The binder, a nanobody, covers a largely helical surface of an ANTAR domain-containing protein from Streptomyces, where exposed hydrophobic side chains lie among polar and charged ones.

Target: MGADPAERTANPDVTGELRGAPPHAHRLEAETQAQMRAEITQLRQALSSRTVIGQAQGMLMALAACSADEAWDVLVEVSQRTNIKLREVAAALVAAAGGNELPASVRVPLRQSVRRVRNAG

Starting binder: EVQLVESGGGTVQPGGSLRLSCEVSGTDFDINIMGWDRQAPGKQRELVATITSLGRTNYADSVKGRFAISRDKDKNTVYLEMNNLKPEDTAVYYCDVELISLRAKTAKHSWGQGTQVTVSS

The predicted pose of the binder on its target:
């Protein structure tokens, strides 16, 4: 039958988190936690992407003596020419600063894009 | 915020055809790269096809010559025409996009909930 009113001490939109809830109310609580974990994962991925893209921009600004906007344009151009996601292009560039080699697929388009931005600027 | 709506899945016989579509909606981001991944039961998610905003395409070897990716810039929609379908193409197909923002100087990776494609004799 219906739940005891005294057992509804929490937010009225949250059903079944109280002790003794029916089985599908317990499942709903598990689904809510999965949603929260997915949101945390998405936020962490977004923060990581912003960090690595910013690092790559800073590297390009220093190495190519270009503005932040020009560094962004280089990253986007390389991404478009290689069909490699922007975050992945940025990650490859940051990894190269740590001693790894830039993939050949990225190296040439990157050099060409930097040259084009420098000549236009 | 950003919404991805996949459609076009279904069940077909070997040799048949399907067209998947994915409409991306949202106001604050530009689409950098759009595409499709797939995941069969018990297998790892694999890239199928991608297309850049400038129209450059890439395909997994297993689908070259049979699948064609295209986009409609007016609707922010990507299509996957799948021809000569084989039982090994059975999987959940996910729309997978990288969104970028010049204003925020960042990228976001989004994917849909997937659409089932089943190829059975």
């Amino acid at each position: 039958m219906g739940a005891d009113p005294a057992e509804r001490t929490a937010n009225p939109d949250v059903t079944g988190e109280l002790r003794g809830a029916p089985p599908h109310a317990h499942r709903l609580e598990a689904e809510t936690q999965a949603q929260m974990r997915a949101e945390i994962t998405q936020l962490r991925q977004a923060l990581s992407s912003r960090t690595v893209i910013g690092q790559a921009q800073g590297m390009l600004m220093a190495l190519a003596a270009c503005s932040a906007d020009e560094a962004w344009d280089v990253l986007v151009e390389v991404s478009q020419r290689t069909n490699i996601k922007l975050r992945e292009v940025a990650a490859a560039l940051v990894a190269a600063a740590g001693g790894n080699e830039l993939p050949a697929s990225v190296r040439v388009p990157l050099r060409q894009s930097v040259r084009r931005v420098r000549n236009a600027g | 915020e950003v919404q991805l709506v996949e459609s076009g899945g279904g069940t077909v016989q070997p040799g048949g055809s399907l067209r998947l579509s994915c409409e991306v909606s949202g106001t604050d981001f530009d689409i950098n790269i759009m595409g499709w991944d797939r995941q069969a039961p018990g297998k790892q998610r694999e890239l199928v096809a991608t297309i850049t905003s400038l129209g450059r395409t890439n395909y997994a070897d297993s689908v070259k010559g049979r699948f064609a990716i295209s986009r409609d810039k007016d609707k922010n929609t990507v299509y996957l025409e799948m021809n000569n379908l084989k039982p090994e193409d059975t999987a959940v197909y996910y729309c997978d996009v990288e969104l970028i923002s010049l204003r925020a100087k960042t990228a976001k990776h989004s994917w849909g909930q997937g659409t089932q494609v089943t190829v059975s004799s």

Numbering is sequential along each chain. The binder's CDR1 and CDR2 meet the target from Ser79 through the loop of Asn83, Ile84 and Lys85, while CDR3 reaches Asp69, Trp72, Val76 and Lys85 to Arg87. Every structure and outcome here is a computer prediction, not a laboratory measurement. Each mutant is made from, and compared with, the template, meaning the best design so far.

In CDR3, Ile100 rests against target Trp72, Val76 and Leu86, and Ser101 grazes Trp72. What do the replacements I100T and S101N do?

Result: The ranking is essentially unchanged. Thr100 keeps only Trp72, and Asn101 still grazes it. The wider reach of isoleucine seems dispensable here, but the mutant is not kept.

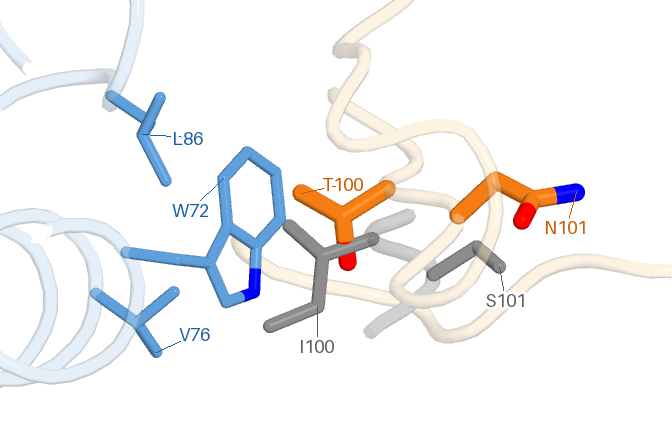
I100T and S101N with target Trp72, Val76 and Leu86; in the close-ups, old side chains are gray, new ones orange and target residues blue. Dashes in these pictures mark polar contacts in a single prediction; some don't hold up in repeat predictions, and the text doesn't count them.

Binder Glu98 lies against target Lys85 and Leu86 and hydrogen-bonds to the backbone of Leu86 and Arg87. How does E98L fare?

Result: A large predicted loss, with no reliable placement of the binder. Leucine cannot accept hydrogen bonds, so it probably leaves the target's backbone amides without a partner.

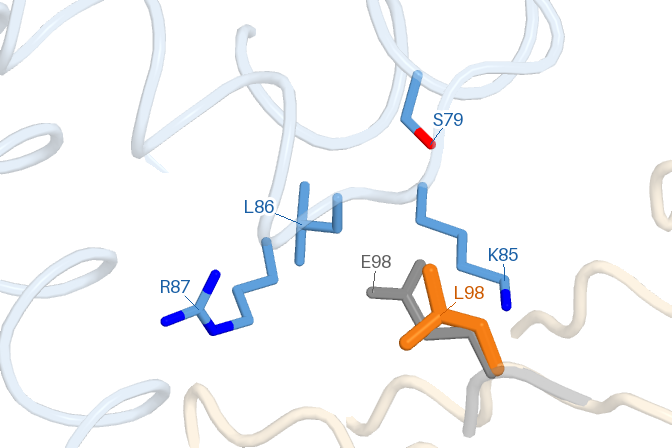
E98L on the template's pose, with target Lys85, Leu86 and Arg87.

Ser101 sits at the edge of the interface, just brushing target Trp72. What about S101T?

Result: The calculation has no preference. Thr101 makes no stable contact, and binder Ile100 and Leu102 slip off Leu86 and Trp72, respectively. Position 101 appears to contribute little.

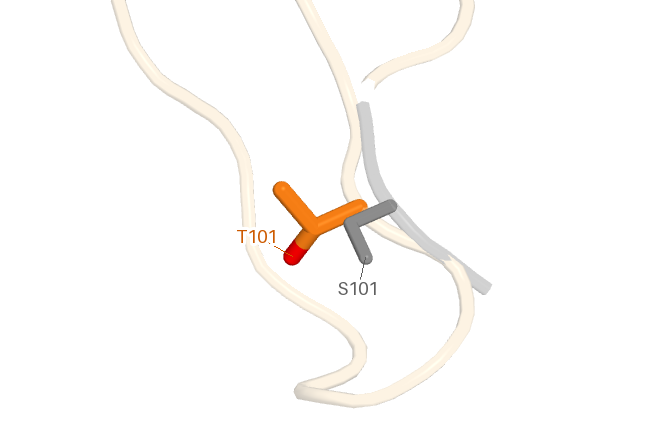
S101T, with the old binder laid onto the new pose and no target residue close enough to draw.

Asn32 in CDR1 hydrogen-bonds to target Ser79 and Gln80, while Ala107 in CDR3 lightly touches Ser49, Ile53 and Leu86. What follows from N32I with A107K?

Result: The mutant ranks far worse and has no dependable pose. Isoleucine gives up the amide's hydrogen bonds, and lysine brings charge toward hydrophobic residues. Either could be responsible.

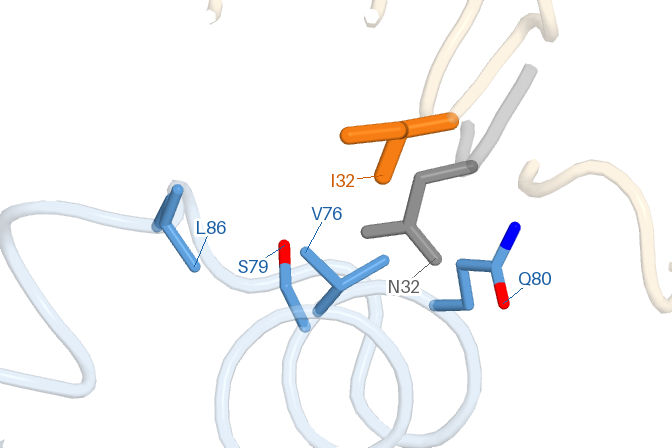
N32I with target Val76, Ser79, Gln80 and Leu86.

How does E98M do, putting a flexible side chain where Glu98 meets the backbone of target Leu86 and Arg87?

Result: It is strongly disfavored, and its pose is uncertain. Methionine has the reach of glutamate but no carboxylate, suggesting that filling the space is not enough.

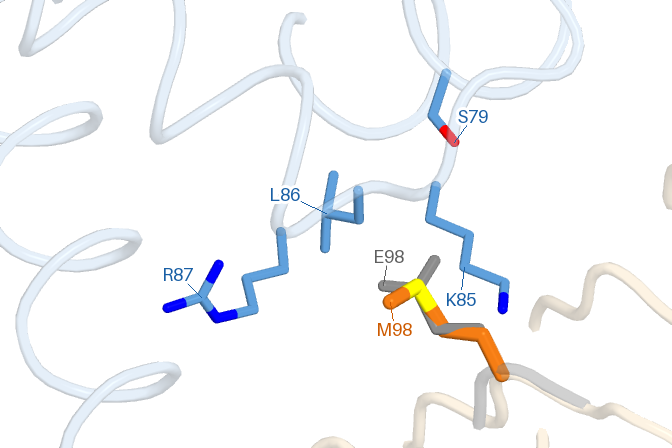
E98M on the template's pose, with target Lys85, Leu86 and Arg87.

Arg56 in CDR2 lies along target Arg81, bonding to its backbone and to Asn83, and Ile100 covers Trp72, Val76 and Leu86. What happens with R56I and I100R?

Result: Predicted binding is much weaker, with no convincing pose. Arginine may suit the hydrophobic patch poorly, especially with target Lys85 and Arg87 nearby, though R56I could share the blame.

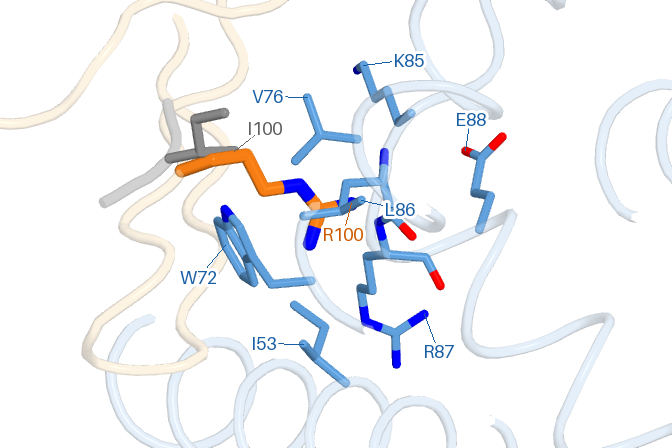
I100R on the template's pose, with target residues including Trp72, Val76, Leu86 and Arg87.

Thr52 in CDR2 nestles against target Gln80 and Asn83. What is the effect of T52Y?

Result: The ranking falls sharply, and the binder cannot be placed with confidence. The ring is probably too large for a spot where CDR2 runs close to the target.

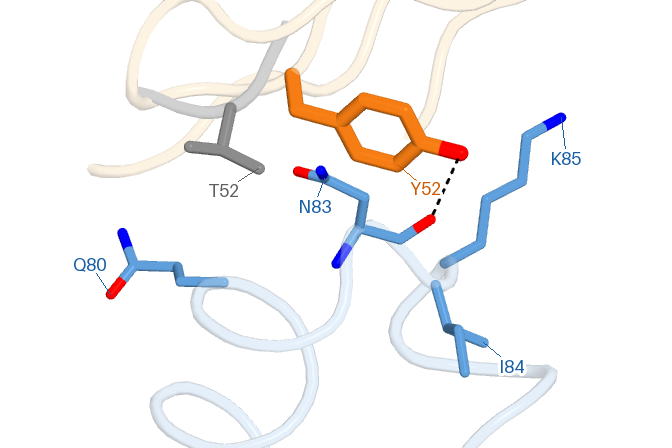
T52Y with target Gln80, Asn83, Ile84 and Lys85.

How does T52H, at the same spot between target Gln80 and Asn83, fare alongside L102I, which replaces a leucine resting on Trp72?

Result: The pair is heavily disfavored. His52 keeps both neighbors, but binder Asn32 and Ser53 lose hydrogen bonds to Gln80, and Ile102 leaves Trp72. Framework Trp111 newly meets target Thr41 and Gln42, hinting that the binder has shifted, perhaps pushed by the ring.

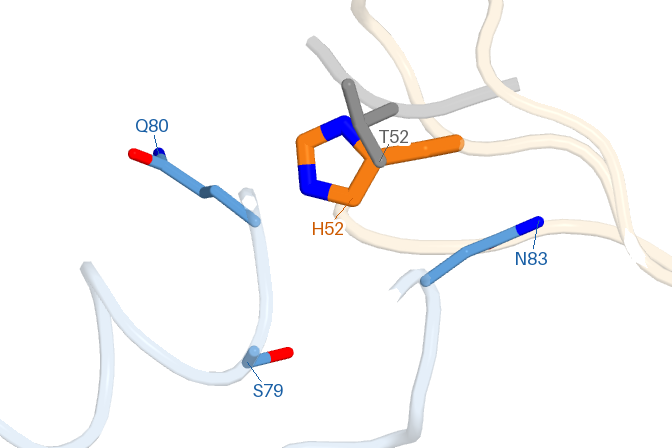
T52H with target Ser79, Gln80 and Asn83.

What of T52I and S101D, replacing the threonine beside target Gln80 and Asn83 and the serine that skims Trp72?

Result: This mutant ranks worse. Ile52 and Asp101 keep those contacts, but the backbones of binder Ser53 and Leu54 lose their bonds to Gln80, which binder Arg56 now reaches. Even modest bulk at 52 may disturb CDR2, although the added charge is not tested separately.

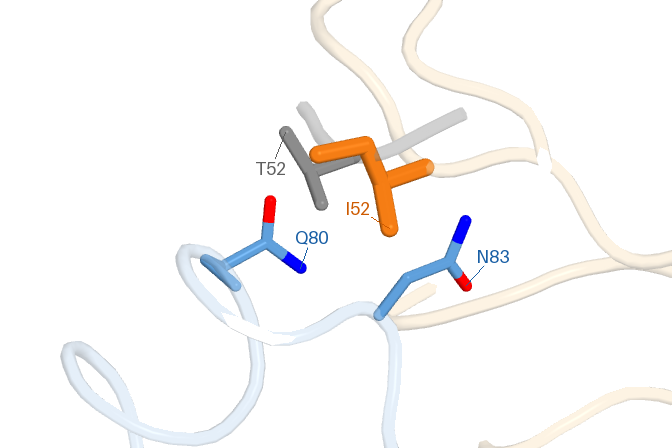
T52I with target Gln80 and Asn83.

Binder Lys105 forms a salt bridge with target Asp69 and leans on Trp72, while Thr106 only skirts Arg50, Ile53 and Trp72. What do K105G and T106I bring?

Result: A predicted gain, and this mutant becomes the template. Gly105 gives up the salt bridge and lightly touches target Ser49, Arg50, Ile53 and Trp72. Ile106 settles against Arg50, and binder Thr52 gains a bond to the Gln80 backbone. Glycine may let the loop lie closer while isoleucine covers arginine's hydrocarbon stem, but their shares cannot be separated.

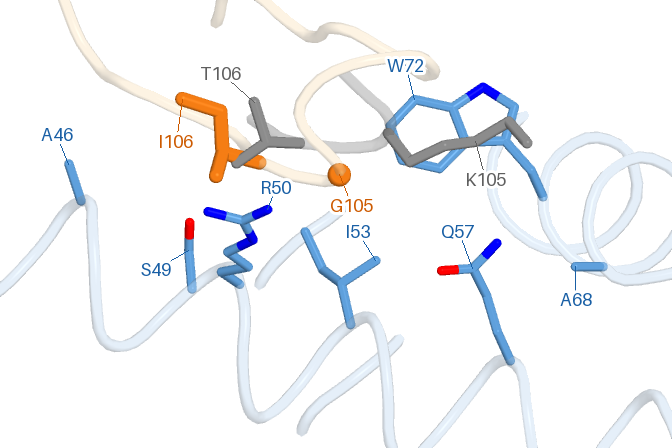
K105G and T106I with target residues including Ser49, Arg50, Ile53 and Trp72.

Binder Asn58 now scarcely reaches target Asn83, and Ile106 lies on Arg50. How do N58K and I106K compare?

Result: The mutant is predicted to bind more weakly. Lys58 gains a bond to the Asn83 backbone, but Lys106 leaves Arg50, and binder Thr52 loses its bond to Gln80. Repulsion between Lys106 and target Arg50 is one plausible cause.

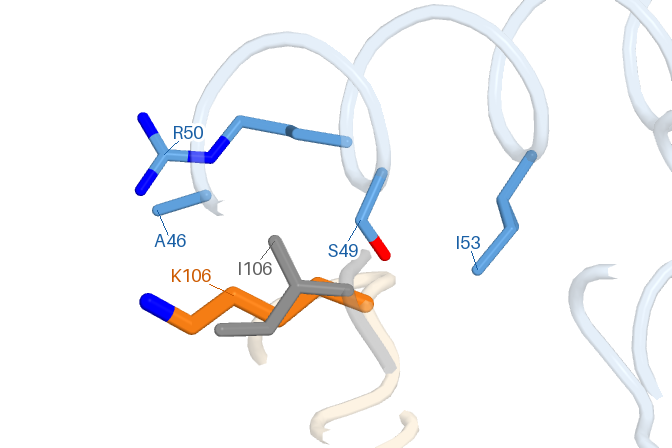
I106K with target Ala46, Ser49, Arg50 and Ile53.

Leu102 in CDR3 rests on target Trp72. What does L102R do?

Result: Tighter binding is predicted, and the replacement joins the template. Arg102 stays on Trp72, forms salt bridges with Asp69 and Asp73, and bonds to the Asp69 backbone. Binder Ile106 also reaches target Ala46. A long, positive side chain seems well matched to an aromatic ring flanked by acids.

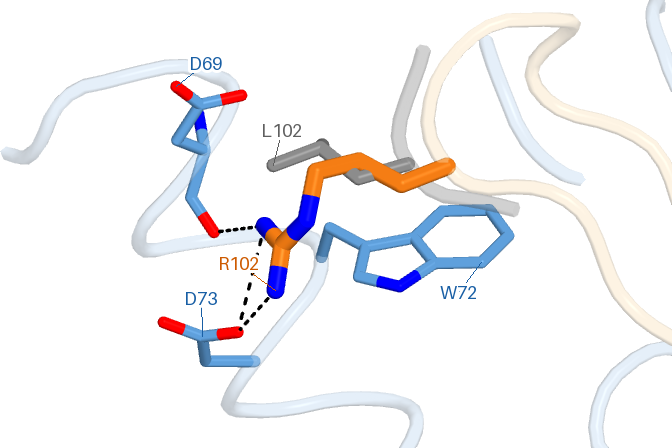
L102R with target Asp69, Trp72 and Asp73.

Glu98 holds the backbone of target Leu86 and Arg87, and Ile100 touches Trp72 and Leu86. What comes of E98Q with I100N?

Result: The predicted loss is large. Gln98 keeps the bond to Leu86 but not to Arg87, while Asn100 retains isoleucine's contacts. Given the other replacements at 98, the missing carboxylate is the likelier cause, though asparagine may contribute.

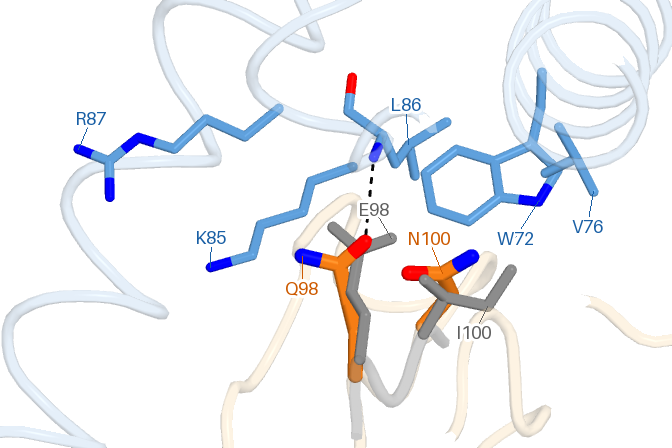
E98Q and I100N with target Trp72, Val76, Lys85, Leu86 and Arg87.

Ile33 in CDR1 sits on the target loop from Asn83 to Lys85, and the backbone of Ala107 bonds to Ser49. How do I33W and A107Y fare?

Result: They rank far worse. Trp33 bonds to Asn83 but leaves Ile84, and Tyr107 trades the Ser49 bond for contact with Ser49, Ile53, Leu86 and Arg87. Binder Ile100 comes off Leu86, and Arg102 loses its bond to the Asp69 backbone. One or both rings may displace their neighbors.

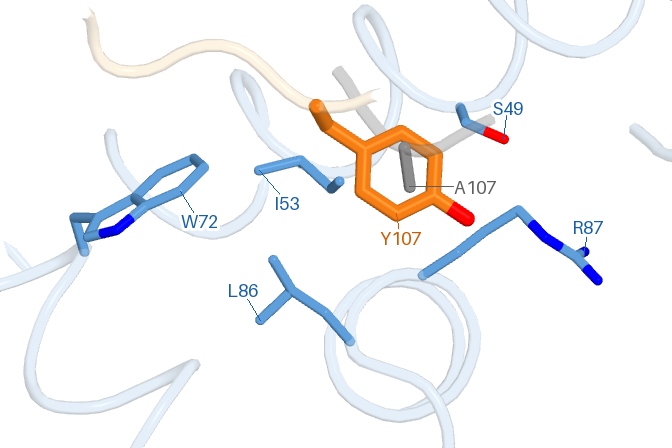
A107Y with target Ser49, Ile53, Trp72, Leu86 and Arg87.

Binder Arg56 stretches over target Arg81, Thr82 and Asn83, bonding to the Arg81 backbone and, through its own backbone, to Asn83. What about R56L?

Result: There is no clear predicted gain or loss, so arginine stays. Leu56 preserves everything but the bond to Arg81. Charge seems unnecessary here, which points toward I100R in the earlier pair, although isoleucine and leucine differ in shape.

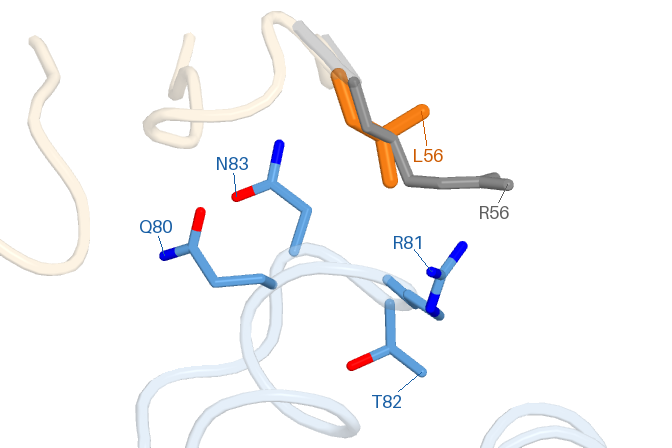
R56L with target Gln80, Arg81, Thr82 and Asn83.

Binder Arg102 lies on target Trp72 and pairs with Asp69 and Asp73. How does R102K compare?

Result: The two rank about level, and the template is unchanged. Lys102 touches Asp69 and Trp72 and keeps the Asp73 salt bridge, so a positive charge on a long stem appears sufficient.

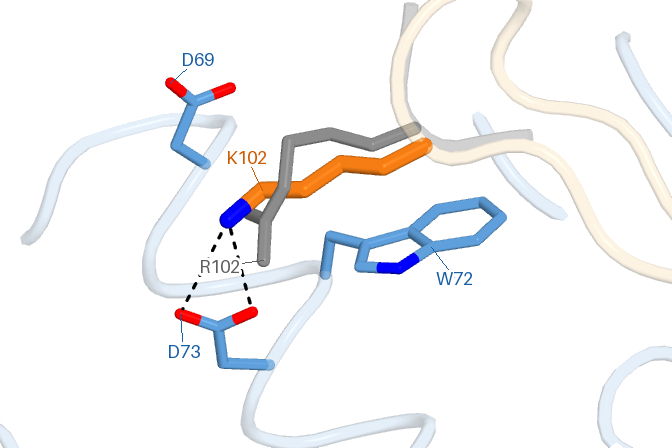
R102K with target Asp69, Trp72 and Asp73.

Binder Thr52 bonds to the backbone of target Gln80, and Glu98 to that of Leu86 and Arg87. What do T52H and E98Y do together?

Result: The calculation strongly disfavors them and finds no trustworthy pose. Crowding at 52 and loss of the carboxylate at 98 are both plausible causes.

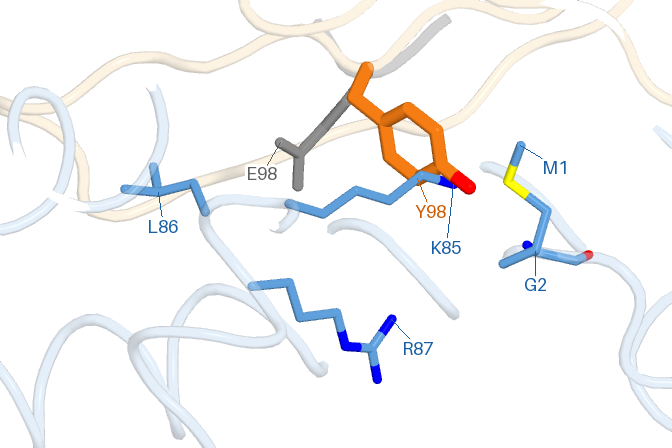
E98Y on the template's pose, with target residues including Lys85, Leu86 and Arg87.

The best design carries L102R, K105G and T106I. It ranks far better than the start, and its interface is predicted with confidence.

Final binder: EVQLVESGGGTVQPGGSLRLSCEVSGTDFDINIMGWDRQAPGKQRELVATITSLGRTNYADSVKGRFAISRDKDKNTVYLEMNNLKPEDTAVYYCDVELISRRAGIAKHSWGQGTQVTVSS

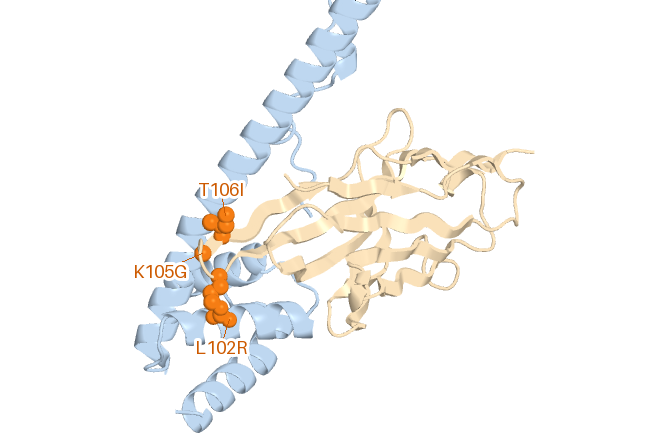
The final complex, with the target pale blue, the binder pale orange and side chains that differ from the start as orange spheres.

What does this target want from a binder? The predictions favor glutamate at 98, facing the backbone of target Leu86 and Arg87, and a small threonine at 52, where Asn32, Ser53 and Leu54 also bond to target Gln80. Binder Ile33 and Asp96 meet target Lys85 in both the starting and final designs. They favor arginine or lysine at 102, across target Trp72 and its acidic neighbors, and Gly105 with Ile106 near target Arg50. Positions 56 and 101 allow some variety, and 100 tolerates threonine.

The calculation disfavors removing the carboxylate at 98 or enlarging 52. On the less certain evidence of paired replacements, it also warns against isoleucine at 32, positive charge at 100, 106 or 107, and large rings at 33 or 107.